# Side-chain changes in a minibinder against a VRR-NUC domain

A site that mixes charged and nonpolar groups poses a chemical problem: a binder has to cover hydrocarbon surface without cutting polar groups off from water or from hydrogen-bond partners. The target here, a bacterial VRR-NUC domain-containing protein, presents such a site, with an arginine-rich N-terminal strand near a helix bearing leucine, valine and alanine.

Target sequence: MRRLRLKTARKQWWRKPLVQFGRHALPAELVVLAVELRSAESGVWLNSRGLASGVADLIPDKSTASGFRTQRIALPEFVASTLRLIYRASGLRRGCPDLVIWSEKAVRLVEVKCPHWDKPSPEQKRFMRFAAKTGVRTRVVEWEFQNGAS

The starting design is a 63-residue minibinder that meets the target mainly through β-strands.

Starting sequence: EEEEEVVVNVIVEDDDEVEEMELVLRFTDDGLEIYNPETNLVLRFSKDGTLEVRPRSELEEEQ

A model of the two together, with the target as the first chain:
């Protein structure tokens, strides 16, 4: 089990805690993405509300409750096809892990959890089970707040 | 807003092993870059909402 320790920020985004990096606050999922990517890979953070949506706008957007926004992005077709296959096989409309990581040949999925805030849902567990059946690797990465939040 | 470069230590626990990983964050007027020296990858988040993942060596070769 991989776990990261991150410094808290005062802001939350849709009841998600943000982590403090310098003068900015950002979702922990982006830090985990940076940690999890390997050479020759690419990746995105997906909004849990959609199939292929969401990059947090890291520049403050005062028109949103969180101060951030997400946008729909275009995934490479082989990645999008992989995700669609898993959704169809599982019968789910949601449950894809937070991070989608790919290389030229493979797609892997990473779910980001803070043990004190959430646990994998039944939909996420089912999605990951069907992903494994299609040869897509899945992983859960946990994170916790550092006690240096003062 | 001025550019700011910040080194952030992330404590990574794998089972019973604990190590630190350094990430280099660069805040610009155009967005945020997160560089991982271990992988030579830069995550670039731009104000227009795009996300890129590119090797730092490719960025250095561009003018």
């Amino acid at each position: 089990m991989r776990r990261l320790r991150l410094k808290t920020a005062r802001k939350q985004w849709w009841r998600k805690p943000l982590v403090q990096f310098g003068r900015h606050a950002l979702p922990a999922e982006l830090v985990v993405l940076a940690v999890e990517l390997r050479s020759a890979e690419s990746g995105v953070w997906l909004n849990s509300r959609g199939l292929a949506s969401g990059v947090a706008d890291l520049i403050p957007d005062k028109s949103t409750a969180s101060g951030f926004r997400t946008q729909r992005i275009a995934l490479p077709e082989f990645v999008a096809s992989t995700l669609r296959l898993i959704y169809r096989a599982s019968g789910l409309r949601r449950g894809c892990p937070d991070l989608v990581i790919w290389s030229e040949k493979a797609v892997r999925l990473v779910e980001v959890k803070c043990p004190h805030w959430d646990k994998p849902s039944p939909e996420q567990k089912r999605f990951m089970r069907f992903a494994a059946k299609t040869g897509v690797r899945t992983r859960v990465v946990e994170w916790e707040f550092q006690n240096g939040a003062s | 807003e001025e550019e700011e470069e910040v080194v952030v230590n992330v404590i990574v626990e794998d089972d019973d092993e604990v190590e630190e990983m350094e990430l280099v964050l660069r805040f610009t007027d155009d967005g945020l870059e997160i560089y991982n020296p271990e992988t030579n990858l830069v995550l670039r988040f731009s104000k227009d909402g795009t996300l890129e993942v590119r090797p730092r060596s490719e960025l250095e070769e561009e003018q």

All structures and outcomes here are computed predictions, and none comes from an experiment. Each trial is compared with the parent sequence, meaning the best design up to that point. Changes always refer to the binder.

## Trial 1: F27V

F27V is predicted to improve binding. On the binder's second strand, valine rests against target H24, as phenylalanine does before the change. Nearby, binder L23 moves from target A34 to F21, while binder L25 and L32 reach target H24 and L26, respectively. The smaller side chain may let its neighbours settle closer, although binder N36 loses its hydrogen bond to the target backbone. F27V is carried forward.

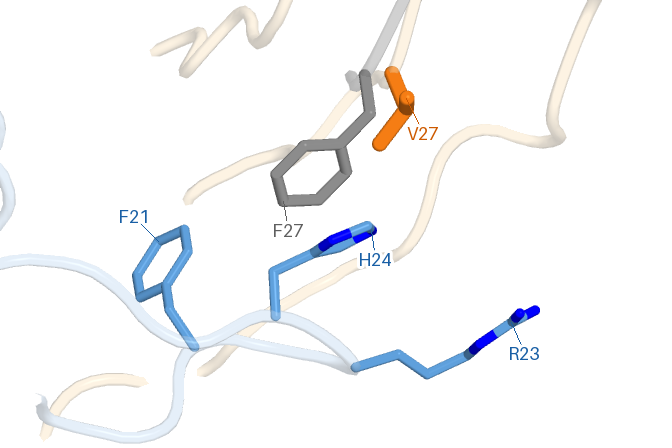
F27V beside target F21, R23 and H24, with the old side chain in gray, the new one in orange and target residues in blue. These views use one predicted model apiece and draw its polar contacts as dashes; the discussion ignores those that don't recur across predictions.

## Trial 2: L51I

L51I leaves predicted binding about the same. This fifth-strand residue exchanges contact with target L30 and V44 for W45 and S53, apparently an even trade between equally sized nonpolar side chains. The parent sequence keeps leucine.

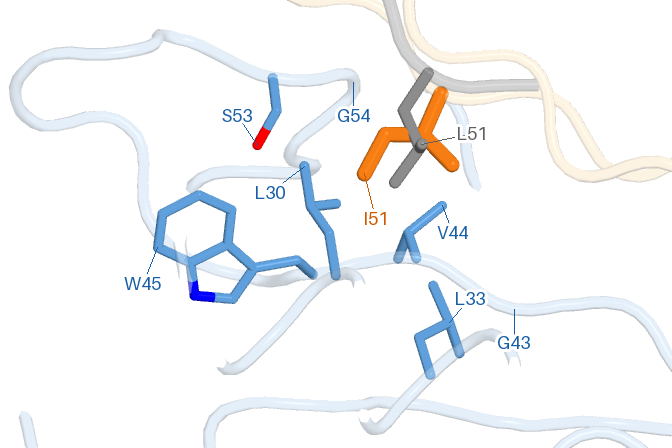
L51I among target L30, V44, W45 and S53.

## Trial 3: V10I and L51Y

With V10I and L51Y, the design is expected to be a stronger binder. On the first strand, isoleucine keeps valine's contact with target L4 and extends to L6. At position 51, tyrosine replaces leucine's packing on target L30 and V44 with packing on G43 and I73. It also hydrogen-bonds to the backbone of target G43, which a leucine side chain cannot do. Either change could account for the gain, and both enter the parent sequence.

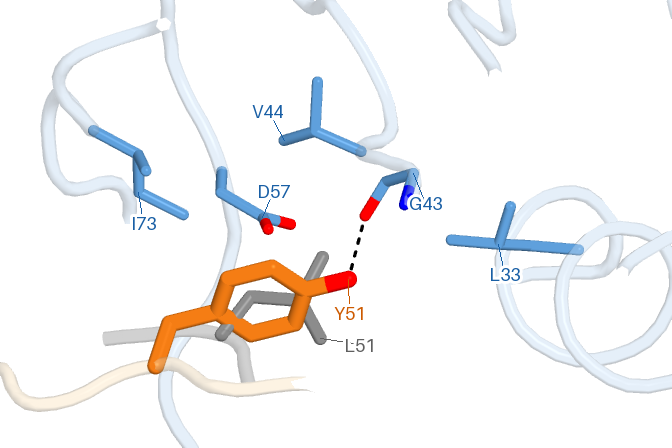
L51Y near target G43, V44 and I73, with the old binder laid onto the new pose.

## Trial 4: E13D

E13D has no clear effect on predicted binding. The shorter acid on the first strand preserves the backbone hydrogen bond to target R3 and the salt bridge to R5. It gives up glutamate's packing against that same R5, which seems to matter little. Glutamate stays.

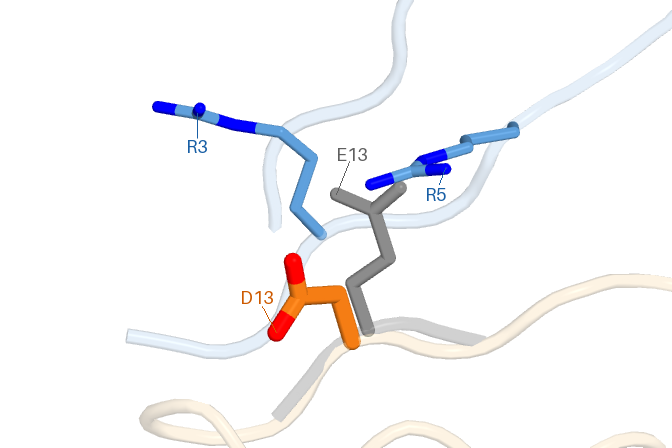
E13D with target R3 and R5.

## Trial 5: I11D

Predicted binding is essentially unchanged by I11D. Aspartate loses isoleucine's packing against target R5 but retains the backbone hydrogen bond to it. Strands pair through main-chain atoms, which may explain why so different a side chain is tolerated. The change is not adopted.

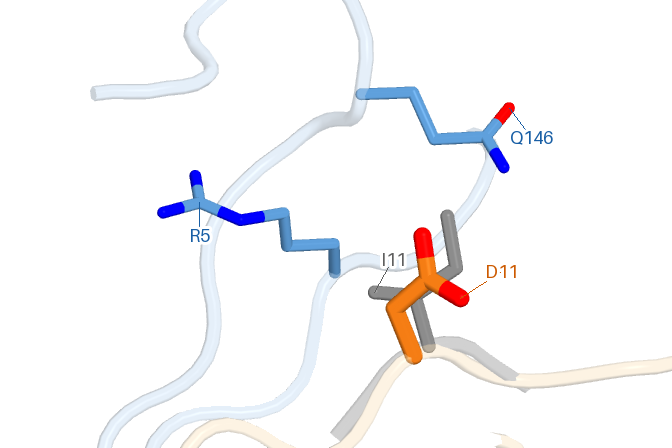
I11D near target R5 and Q146.

## Trial 6: V8L and L25I

Together, V8L and L25I are predicted to improve binding. Position 8, on the first strand, leaves target F21 for T8 and V31. On the second strand, I25 still meets target F21 but no longer H24. Binder N9 also gains a backbone hydrogen bond to target K7, against which binder N9 and I11 now pack. Longer strand pairing is a plausible source of the gain, though neither change is tested alone. Both are carried forward.

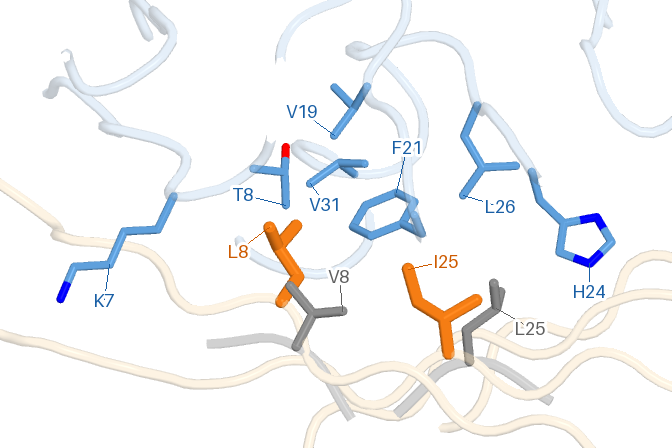
V8L and L25I with target K7, T8, F21, H24 and V31.

## Trial 7: N9G

N9G is expected to bind about as well as the parent sequence. Glycine gives up asparagine's packing on target K7, yet the backbone hydrogen bond survives. The side chain at this first-strand position appears dispensable, but with nothing gained, asparagine remains.

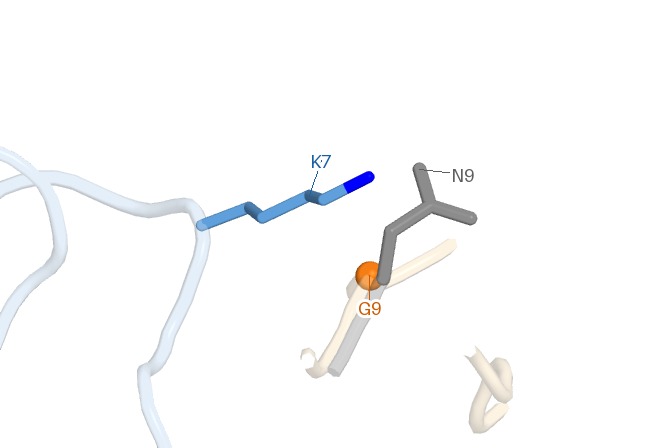
N9G opposite target K7.

## Trial 8: L8Y and D14W

The combination of L8Y and D14W is predicted to impair binding. Tyrosine trades leucine's contacts with target T8 and V31 for K7 and V19. It hydrogen-bonds to the backbone of target K7, while binder N9 loses its own bond there. At the end of the first strand, tryptophan only grazes target M1 and R2, whereas aspartate packs on R2 and pairs with its charge. Either loss could be responsible, and both changes are discarded.

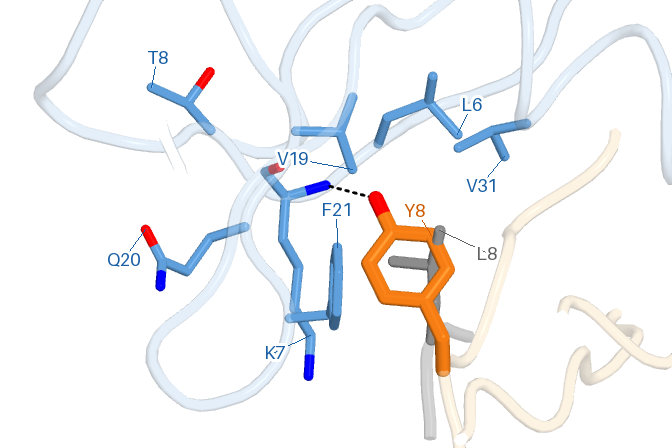
L8Y among target K7, T8, V19 and V31.

## Trial 9: E13L and L32I

E13L with L32I makes little difference to predicted binding. L13 keeps the backbone bond to target R3 and packs there, giving up the salt bridge to R5. On the third strand, position 32 shifts from target L26 to L58. New packing may offset the lost charge pairing, or that pairing may be worth little in water. The parent sequence stands.

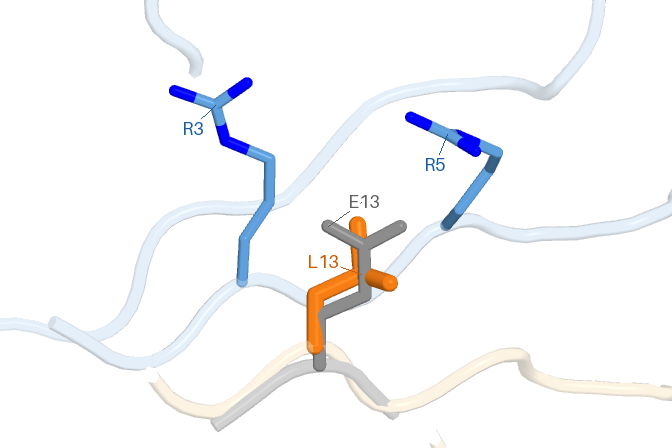
E13L beside target R3 and R5.

## Trial 10: N9Q

N9Q is predicted to be neutral for binding. The longer amide reproduces asparagine's packing and backbone hydrogen bond with target K7. Like the glycine result, this suggests a position that works through its main chain. Glutamine is not retained.

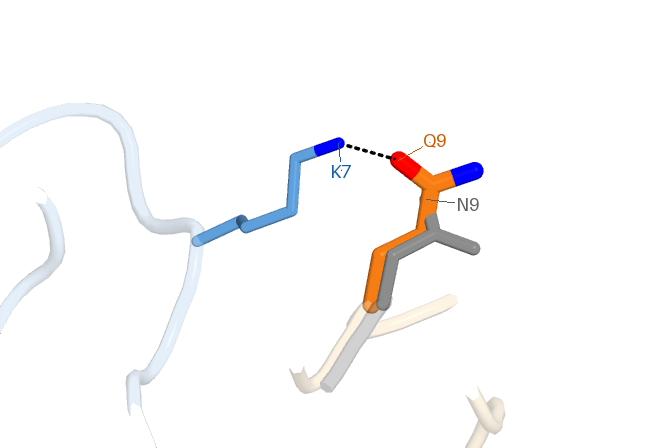
N9Q alongside target K7.

## Trial 11: G31F and L43W

G31F and L43W yield what is expected to be a much weaker binder. On the third strand, glycine has no lasting target contact, and phenylalanine merely brushes target P60. On the fourth, leucine fits against L33, A34 and L37 of the target helix, whereas tryptophan loses A34 and reaches L30. Binder L23 and T39 also lose their packing on target V35 and R38, respectively. The bulky indole may disturb the fit along the helix, though replacing glycine could also strain the binder. Neither change is kept.

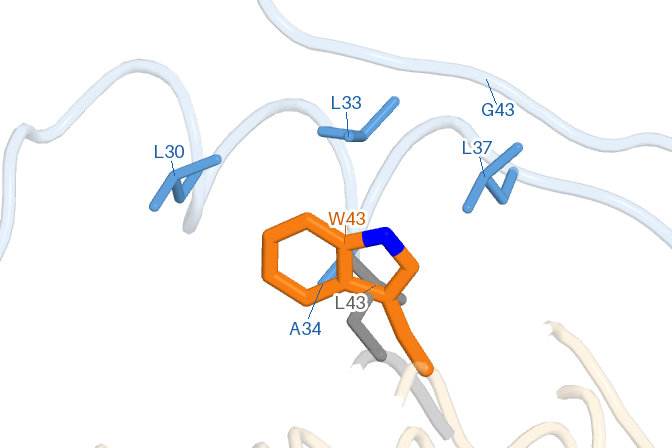
L43W against target L30, L33, A34 and L37.

## Trial 12: D48G

With D48G, predicted binding holds steady. Neither residue at this loop position makes a persistent target contact in the current design, so removing the charge has no evident cost. Aspartate stays in place.

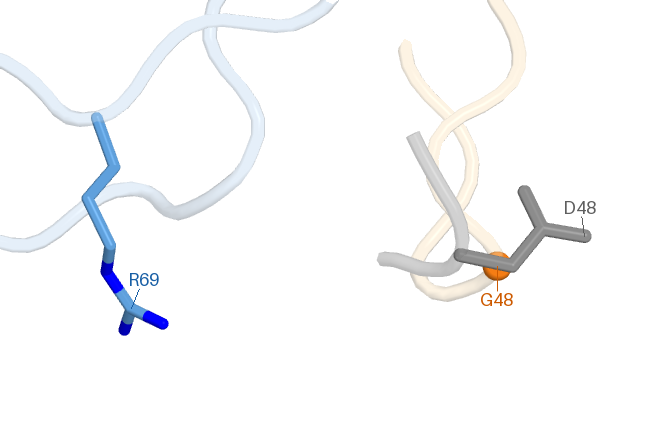
D48G shown with target R69.

## Trial 13: D15W and I25N

D15W and I25N are predicted to impair binding severely. In the parent sequence, loop residue D15 hydrogen-bonds to the backbone of target M1, and I25 lies against target F21. The variant cannot be placed reliably on the target, so its contacts offer no explanation. Losing the aspartate's bond or putting a polar amide into nonpolar packing could each be costly. Both changes are dropped.

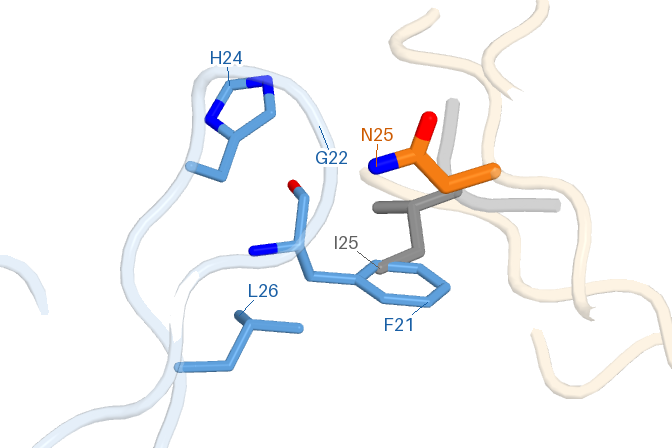
I25N with target F21, G22, H24 and L26.

## Trial 14: V53M

V53M is expected to give a weaker binder. On the fifth strand, methionine touches target L37 and S42 just as valine does, so the local contacts do not explain the result. Elsewhere, binder L23 and D14 lose packing on target V35 and R2, respectively, while other contacts form, hinting that the longer side chain shifts the binder. Valine is retained.

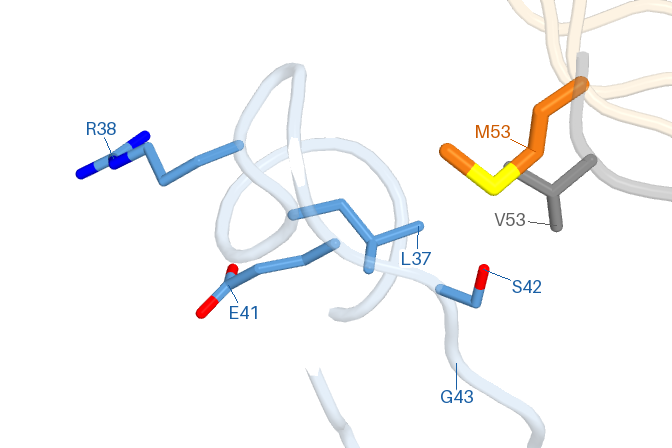
V53M near target L37, R38 and S42.

## Trial 15: N9Y and L43F

Pairing N9Y with L43F is predicted to impair binding. Tyrosine preserves asparagine's interactions with target K7. Phenylalanine keeps target L33 but exchanges A34 and L37 for L30. The resemblance to L43W suggests that aromatic rings fit this part of the helix poorly, although neither is tested alone. The parent sequence is unaltered.

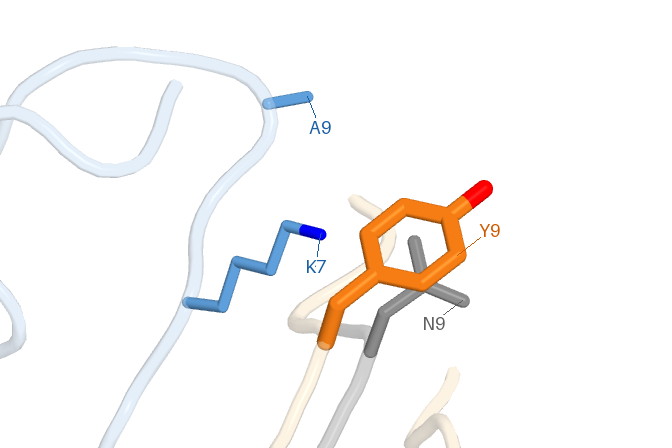
N9Y beside target K7 and A9.

## Trial 16: L8F

The L8F variant is expected to be a weaker binder. The ring keeps target V31, loses T8 and adds L6 and V19. As in the tyrosine variant, the backbone bond between binder N9 and target K7 disappears, so the added packing seems to come at the expense of strand pairing. Leucine stays.

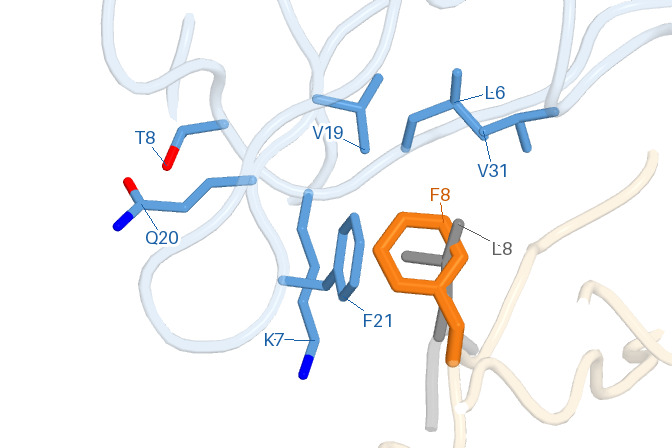
L8F among target L6, T8, V19 and V31.

## Trial 17: L8D

L8D is predicted to impair binding. Aspartate forms a salt bridge with target K7 and touches F21, abandoning leucine's contacts with T8 and V31. Binder N9 again loses its backbone bond, and both it and I11 stop packing on target K7. A complementary charge apparently cannot make up for these losses, and the change is rejected.

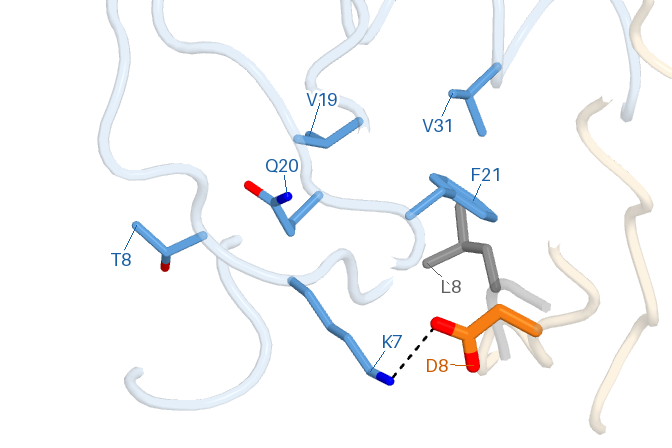
L8D with target K7, T8, F21 and V31.

## The design with V8L, V10I, L25I, F27V and L51Y

The best design overall comes from trial 6 and carries these five changes. It is expected to be a much stronger binder than the starting design, and its interface is modelled with confidence.

Final sequence: EEEEEVVLNIIVEDDDEVEEMELVIRVTDDGLEIYNPETNLVLRFSKDGTYEVRPRSELEEEQ

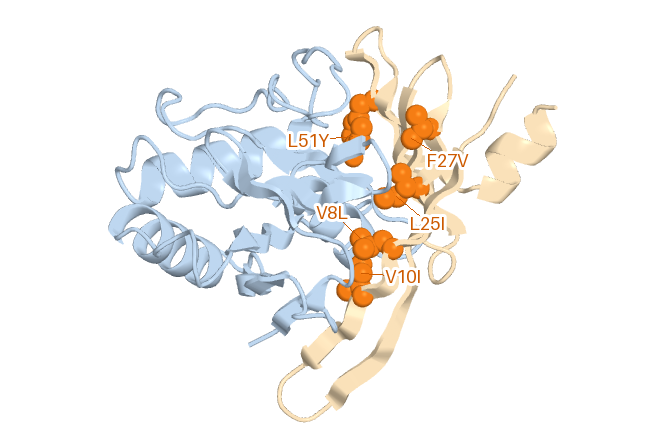
The final complex, with the target in pale blue, the binder in pale orange and side chains that differ from the start as orange spheres.

## What the target asks of a binder

The predictions favor a first strand that pairs its backbone, at binder positions 9, 11 and 13, with target K7, R5 and R3. These positions tolerate varied side chains. Position 8 is more selective: of the residues tried, only leucine is accompanied by pairing that extends to target K7. The favored design also sets I10 and V12 against target L4, with aspartates at 14 and 15 engaging target R2 and the M1 backbone.

Across the other strands, the predictions favor modest aliphatic side chains: I25 on target F21, V27 on target H24, L23 and L43 on the target helix, and V53 on target L37 and S42. Tyrosine at 51, introduced together with I10, adds a hydrogen bond to the target G43 backbone.

The predictions argue against phenylalanine or aspartate at binder position 8, phenylalanine at 27 and methionine at 53. With less certainty, because the changes come in pairs, they also disfavor tyrosine at 8, aromatic residues at 31 and 43, tryptophan at 14 or 15, and asparagine at 25.